Side-chain swaps in a minibinder against chloramphenicol phosphotransferase

The target was chloramphenicol phosphotransferase from Alphaproteobacteria.

Target sequence: MGLIFLNGTTSAGKTSIARALQAQLVRPYCMTGIDDAFAMLPDRLHNNSEGFFFDRDERNLVRLNFGPVGLTCLKAHHRSVAAIARCGVDLICDEVIFTEELRRDWMEVLSGIETIFVGVHCSPEELDRREITRGDRVIGQARGQIDVVHAHMRYDIEVDSTDQSPAMLAREISVRLPASFSQATG

Starting binder sequence: GDYLEDALELAIELYRDPDRPKDERLRALANFLANFMFYFGGFDEEIAERYLEFFREHVLKDDDEYEEFVKEYKKNAKKYRRRYRRRRLR

Computed backbone of the complex, before any changes:
């Protein structure tokens, strides 16, 4: 059983890399991610002080904030990932670690689960271009995350998505995985 | 520095890049304005009109591009009003 944990800012390419990994690995890896946690919240708690909401700092970079229901749901998502893994499901997690509190909760919850932590980096300039070009993100969201989401992380694998296709990055990750993660099970 | 000033400069650079498809260039400008109006401008019509006029006069090539830009801006602004914040976080 293996858990491949992708962490990085929004727009860094994690979802495309995760899908490429699913396609390339011989073992069937299921996928979940932080968007599943947000999808659980009722609509009225989106943009709401009890759920989650955005504000901006003095530089007009975007910050994501969590109210008590939102934070509870995020930590419930952490525990659901651990539960899925303990059922013996091979899993890829498409994640963004927003705070030190959430990082610590992940480390506690995944204790005893064989996990490969993958840092997905992207240059600030390329993140800017992706956000503006795609139009489905808050402008300034990735830049607001750059200094936070990787803080205090200890990664087993680090990749840079700035100039590389998701397929190439998935291949790089695959060849660097331990054999127990990539070899077919009988 | 102010990230919005940096983002405006980048959106204009993307618009002026001859190697990029025209729809991508106009979409970048429209997305910048829609995002700005959603988070900072309150969708105030006078503020929006000033920015639309600025782009028409100083950035956009001609009236055909201006019409296409306004169409894309309105599409993005409608999306932002409805459910923007819960849709994309990854």
């Amino acid at each position: 059983m293996g858990l491949i944990f992708l962490n990085g800012t929004t727009s860094a390419g994690k979802t495309s890399i995760a899908r490429a990994l699913q396609a390339q690995l011989v073992r069937p890896y299921c996928m979940t991610g932080i968007d599943d946690a947000f999808a659980m919240l009722p609509d009225r708690l989106h943009n709401n002080s009890e759920g989650f909401f955005f504000d901006r700092d003095e530089r007009n970079l975007v910050r994501l904030n969590f109210g008590p229901v939102g934070l509870t749901c995020l930590k419930a998502h952490h525990r659901s990932v651990a539960a899925i893994a303990r059922c013996g499901v091979d899993l890829i997690c498409d994640e963004v670690i927003f705070t030190e509190e959430l990082r610590r909760d992940w480390m506690e919850v995944l204790s005893g689960i064989e996990t490969i932590f993958v840092g997905v980096h992207c240059s600030p300039e390329e993140l800017d271009r992706r956000e503006i070009t795609r139009g489905d993100r808050v402008i300034g969201q990735a830049r607001g995350q750059i200094d936070v989401v990787h803080a205090h992380m200890r990664y087993d694998i680090e990749v840079d998505s700035t100039d590389q296709s998701p397929a190439m990055l998935a291949r790089e990750i695959s060849v660097r995985l331990p054999a127990s993660f990539s070899q077919a099970t009988g | 520095g102010d990230y919005l000033e940096d983002a405006l400069e980048l959106a204009i650079e993307l618009y002026r890049d001859p190697d990029r498809p025209k729809d991508e260039r106009l979409r970048a400008l429209a997305n910048f304005l829609a995002n700005f109006m959603f988070y900072f401008g309150g969708f105030d019509e006078e503020i929006a009109e000033r920015y639309l006029e600025f782009f028409r006069e100083h950035v956009l090539k001609d009236d055909d591009e201006y019409e296409e830009f306004v169409k894309e801006y309105k599409k993005n602004a409608k999306k932002y009003r409805r459910r923007y914040r819960r849709r994309r976080l990854r």

All structures and outcomes below were predicted computationally, and none was checked by experiment.

(1) L14→E, R85→T and R90→K gave a likely poorer binder than the starting design, which remained the incumbent. No reliable binding arrangement emerged. Binder L14 had rested against target R129 and I132, while binder R90 had formed salt bridges with target D35 and D94. Placing a charge against the nonpolar I132 may have been costly.

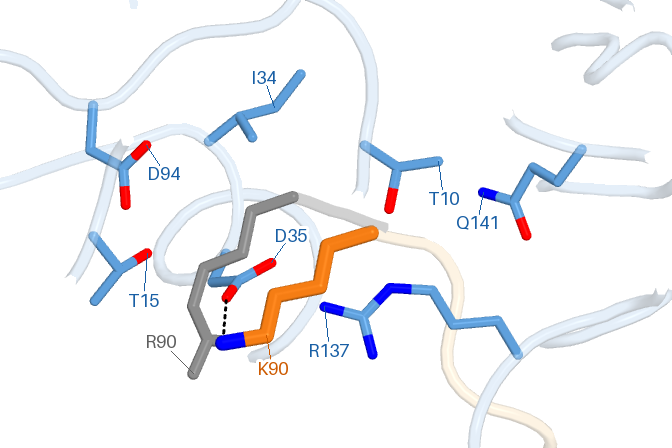
R90→K near target T15, D35 and D94, with the old side chain gray, the new one orange and target residues blue. These views use one predicted model apiece and draw its polar contacts as dashes; some don't hold up in repeat predictions, and the text doesn't count them.

(2) Y3→I, R20→H and N35→L rendered the binder far less potent in prediction and were discarded. The model could not place this design reliably. Binder Y3, in the first helix, had lain against target L61, I139, G140 and R143 and hydrogen-bonded to D128, a combination isoleucine cannot offer. Binder R20 and N35 had contacted target T133 and I139, respectively, so any of the swaps could have mattered.

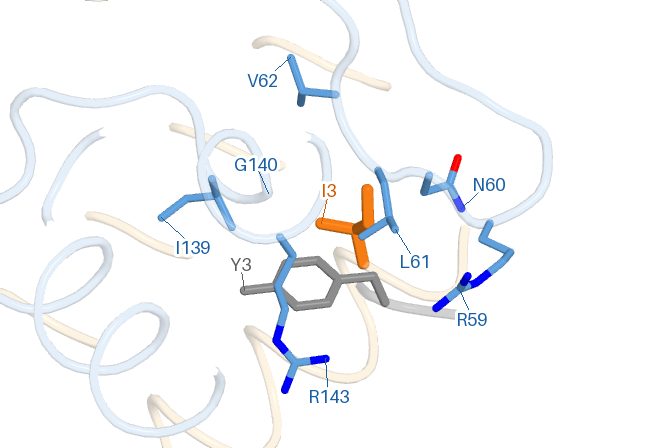
Y3→I laid onto the earlier design's pose, near target L61, I139 and R143.

(3) With Y84→G, R87→I and L89→T in place, the target was predicted to be better engaged, and this design became the incumbent. In the binder's tail, I87 nestled against target F38, H46, F52 and F54, where arginine had found no lasting contact. T89 stayed on target F38 and gained backbone hydrogen bonds to T10 and D35, while G84 gave up target V138. Covering the aromatic patch with a nonpolar side chain plausibly contributed.

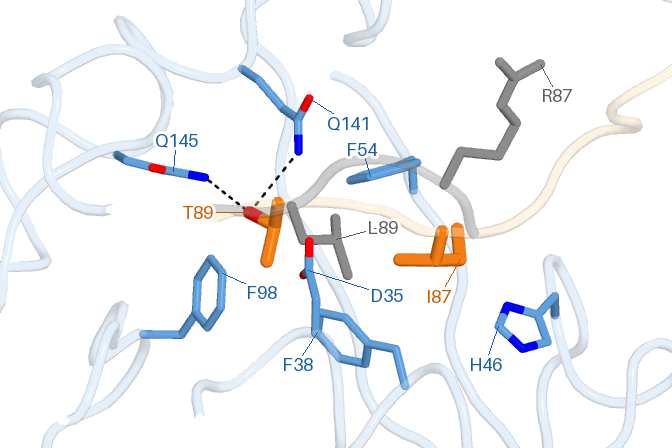
L89→T and R87→I near target D35, F38, H46 and F54.

(4) Relative to the incumbent, R85→E, I87→W and R90→N left the predicted association essentially unchanged and were not kept. Binder W87 covered target F38, F54, L64 and F98, and E85 shifted from target N47 to V138. N90 lost the salt bridges to target D35, D36 and D94. Either these were dispensable or the large indole ring compensated.

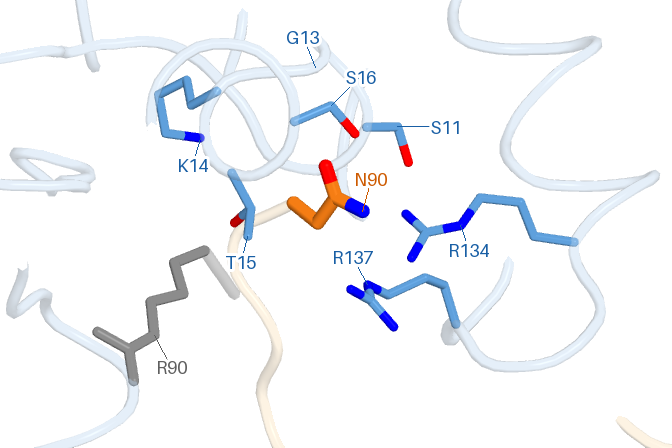
R90→N near target T15, R134 and R137, with the old binder laid onto the new pose.

(5) The D6→W, R88→T and R90→H swaps seemed to hurt predicted binding and were dropped. Binder W6 gained a hydrogen bond to target D128, but T88 lost the backbone bond to target Q141. H90 hydrogen-bonded to target D35 yet, being largely uncharged, replaced none of arginine's salt bridges. Since design 4 had tolerated losing them, that loss was an incomplete explanation.

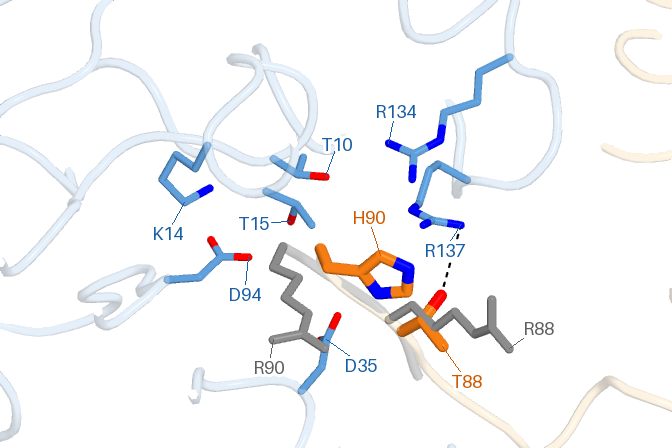
R90→H and R88→T near target D35, D94 and R137.

(6) L14→H, R85→E and I87→L gave a likely much poorer binder, and the incumbent stood. No dependable complex was obtained. E85 had been tolerated in design 4, which pointed toward the other swaps. As in design 1, a polar residue replaced the leucine lying on target R129 and I132, although leucine at binder position 87 may also have fitted the aromatic patch poorly.

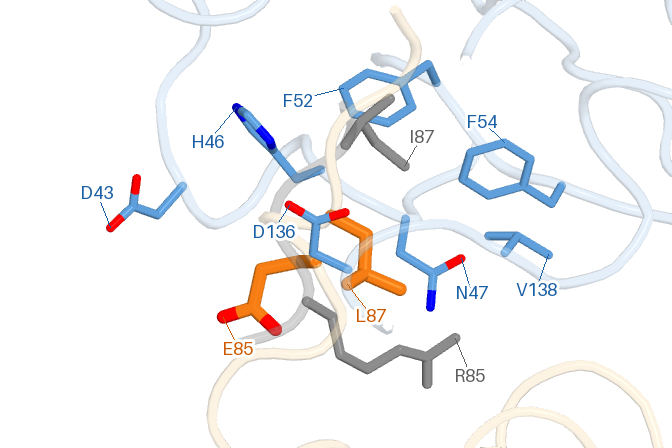
I87→L and R85→E near target H46, N47, F52 and F54.

(7) Y3→Q, L4→Q and A28→I rendered the binder far less potent by prediction and were rejected. Its position on the target became uncertain. The glutamines removed the ring packed on target L61 and I139 and the leucine beside target N60, probably leaving the first helix too little nonpolar surface. Binder I28 also added bulk near target I132 and T133.

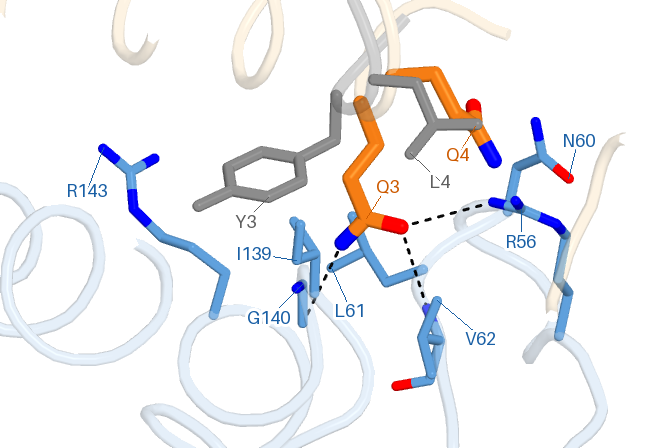
Y3→Q and L4→Q near target N60, L61 and I139.

(8) With D6→T, Y39→L and Y80→F in place, the target was modelled as engaged about as well as by the incumbent, which was retained. Binder L39 packed on target V138 as tyrosine had, and position 6 contributed little in either form. F80 lacked the hydroxyl that had bonded to the backbone of target G135, suggesting that this bond was expendable.

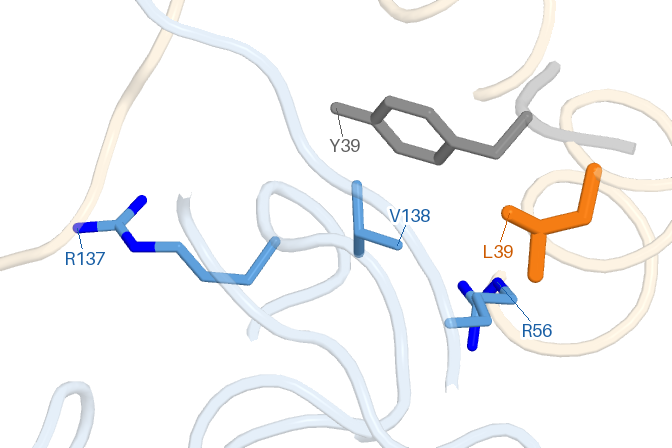
Y39→L near target R56, R137 and V138.

(9) Relative to the incumbent, Y39→M, R85→P and R88→T strengthened the predicted association and were carried forward. The flexible M39, in the binder's second helix, reached target D55 and V62. P85 kept a backbone bond to target N47, added packing on F54 and V138, and may have stiffened the tail. T88 hydrogen-bonded to target D35, unlike in design 5, so its value probably depended on its neighbours.

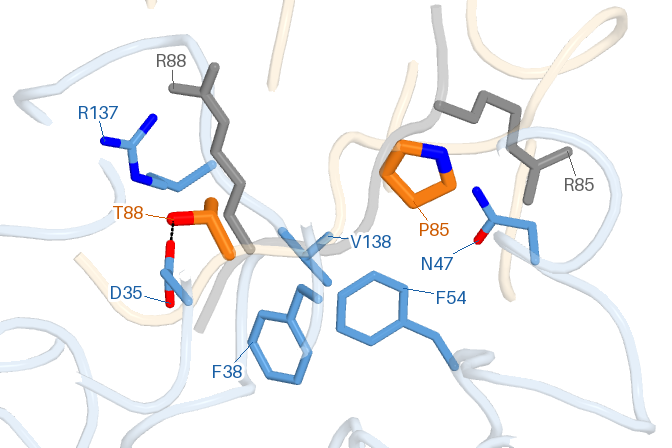
R88→T and R85→P near target D35, N47, F54 and V138.

(10) The Y3→H, F32→W and R90→H swaps seemed to hurt predicted binding greatly and were set aside. The smaller H3 still touched target L61 and I139 but lost R143 and the hydrogen bond to G140. H90 lost the salt bridges to target D36 and D94, while W32 stayed on target I139. The penalty may have been shared.

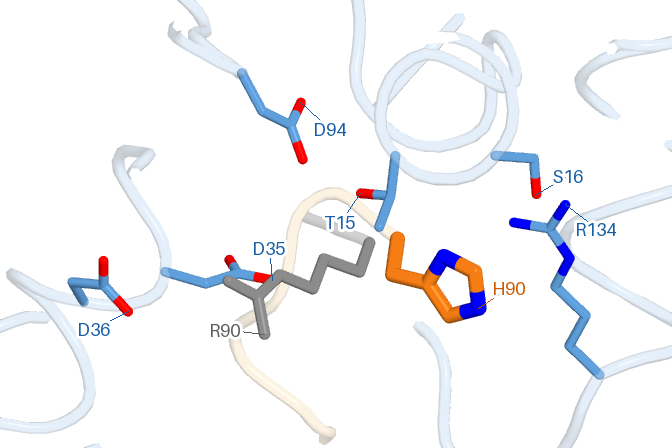
R90→H near target T15, D35, D36 and D94.

(11) F32→L and R83→Q gave a likely far poorer binder than the incumbent, and neither was kept. Binder L32 still packed on target I139, and Q83 preserved the backbone bond to target N47. Elsewhere, binder A11 and M39 lost target I132 and V62, respectively, while the first helix regained some hydrogen bonds. These contacts did not explain so large a decline.

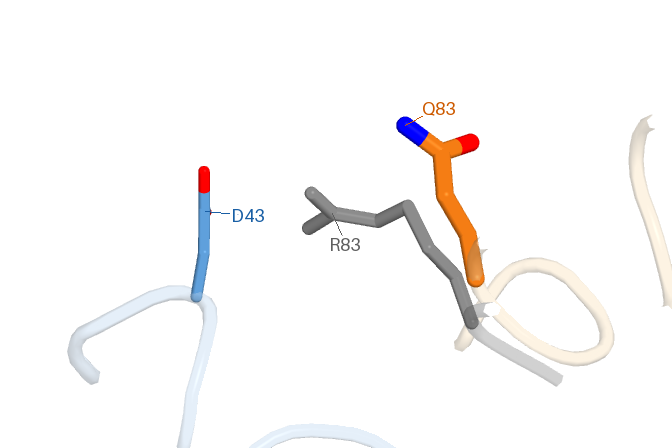
R83→Q near target D43.

(12) A7→K, F40→Y and R86→P rendered the binder more potent in prediction, giving a new incumbent. Where alanine had only grazed the target, K7 formed a salt bridge with target D128 and lay along I132 and I139. Y40 stayed on target R56 and added a hydrogen bond to the N60 backbone. P86 removed a positive charge close to target R137. Each swap could plausibly have contributed.

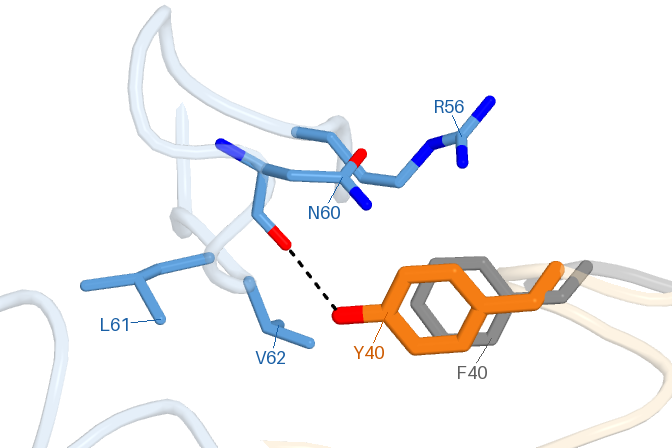
F40→Y near target R56, N60 and V62.

(13) With R27→N, A28→I and K79→R in place, the target was predicted to be engaged less well, so the incumbent stayed. Binder N27 bonded to the backbone of target G135 and I28 packed on target T133, but binder L14 and R20 lost contacts with T133. The bulkier I28 may have displaced them. Position 79 made no lasting contact either way.

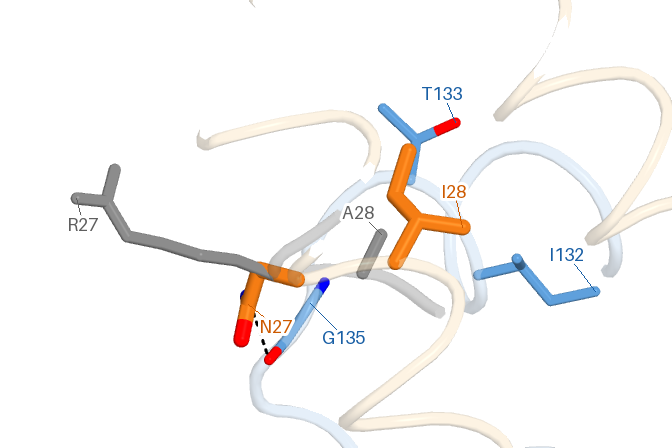
A28→I and R27→N near target I132, T133 and G135.

(14) Relative to the incumbent, I87→M and R90→K greatly weakened the predicted association and were discarded. Binder M87 kept the target's phenylalanines and L64 but lost H46 and N47. K90, though still positive, lost the salt bridge to target D36 and the backbone bond to R137. Preserving hydrophobicity and charge was apparently insufficient, perhaps because the tail also required particular shapes.

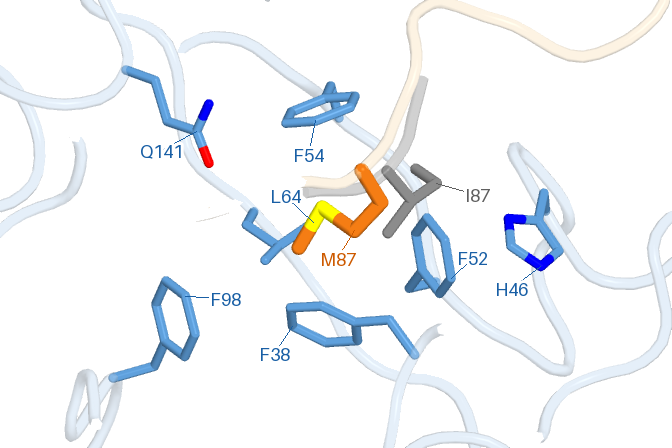
I87→M near target F38, H46, F52 and F54.

(15) The R20→L, Y40→H and Y80→H swaps seemed to hurt predicted binding severely and were not adopted. Binder L20, with no polar side-chain group, lost the hydrogen bond to the backbone of target T133. The shorter H40 only brushed target R56 and gave up V62 and N60. Position 80 had no lasting contact in either form, making the other swaps likelier causes.

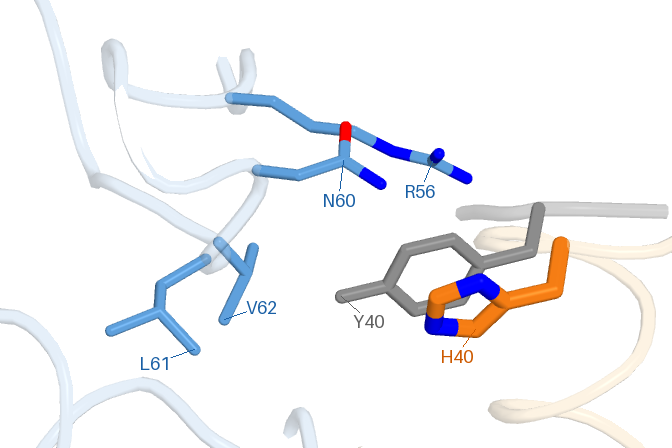
Y40→H near target R56, N60 and V62.

(16) F32→Y, P86→L and T89→H gave a likely much poorer binder, leaving the incumbent in place. Binder Y32 and L86 contacted the target much as their predecessors had. H89, however, lost threonine's packing on target I34, F38 and V96 and its backbone bond to T10. The imidazole ring was perhaps too large for that site.

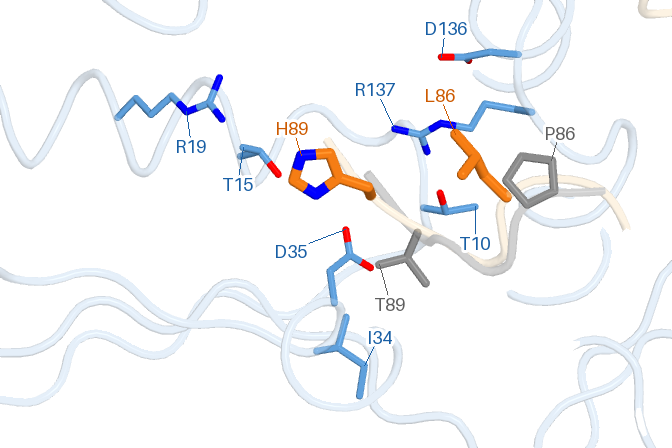
T89→H and P86→L near target T10, I34 and D35.

(17) L4→M and K79→R rendered the binder more potent by prediction and were both kept. The longer M4 reached target I139, whereas leucine had by then lost steady contact, and neighbouring Y3 regained target D128 and I139. R79 only skimmed target D136 and had also appeared in the poorer design 13, so methionine was the likelier contributor.

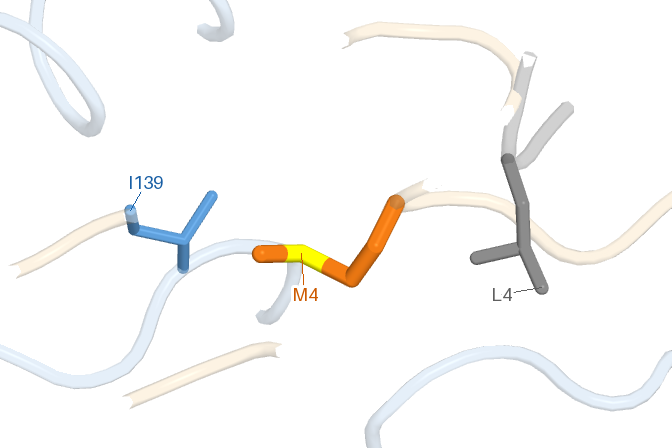
L4→M beside target I139.

(18) With R20→L, T88→D and R90→H in place, the target was modelled as far less well engaged, and the swaps were dropped. Binder L20 again lost its hold on target T133. D88 gained a salt bridge to target R137 but put a negative charge beside D35, where threonine had hydrogen-bonded, a probable repulsion. H90 added hydrogen bonds, while binder Y3 and M4 slipped off target I139.

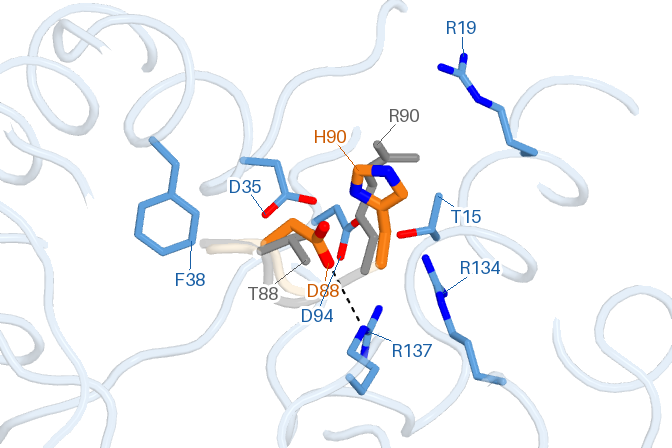
R90→H and T88→D near target D35, R134 and R137.

Design 17 was the best overall, combining the swaps of designs 3, 9, 12 and 17. It was predicted to bind far better than the starting design, with a confidently modelled interface.

Final binder sequence: GDYMEDKLELAIELYRDPDRPKDERLRALANFLANFMFMYGGFDEEIAERYLEFFREHVLKDDDEYEEFVKEYKKNAKRYRRRGPPITTR

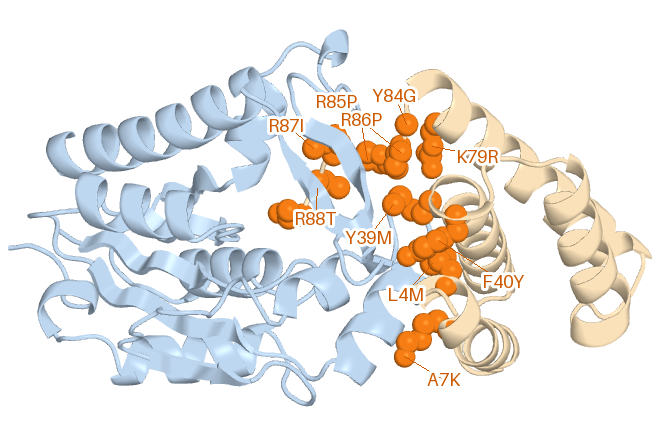
The final complex, with the target pale blue, the binder pale orange and side chains that differ from the start as orange spheres.

Because swaps always came in groups, the preferences of single positions remained inferences. Along the binder's first helix, the predictions favored tyrosine at 3, methionine at 4 and leucines at 10 and 14 over the target surface formed by L61, R129, I132 and I139, with lysine at 7 pairing with target D128. Arginine at 20 and a small residue at 28 suited target T133. In the second helix they favored phenylalanine at 32 against target I139, and methionine at 39 and tyrosine at 40 near target R56.

In the tail, the predictions favored prolines at 85 and 86, isoleucine at 87 against target F38, F52 and F54, and small, neutral hydrogen-bonding threonines at 88 and 89 beside target D35. Arginine was the safest choice at 90, although one design tolerated asparagine there together with tryptophan at 87. They disfavored designs that replaced Y3, R20 or F32, made position 14 polar, enlarged 28 or 89, put histidine at 40 or 90, or placed an acid next to target D35.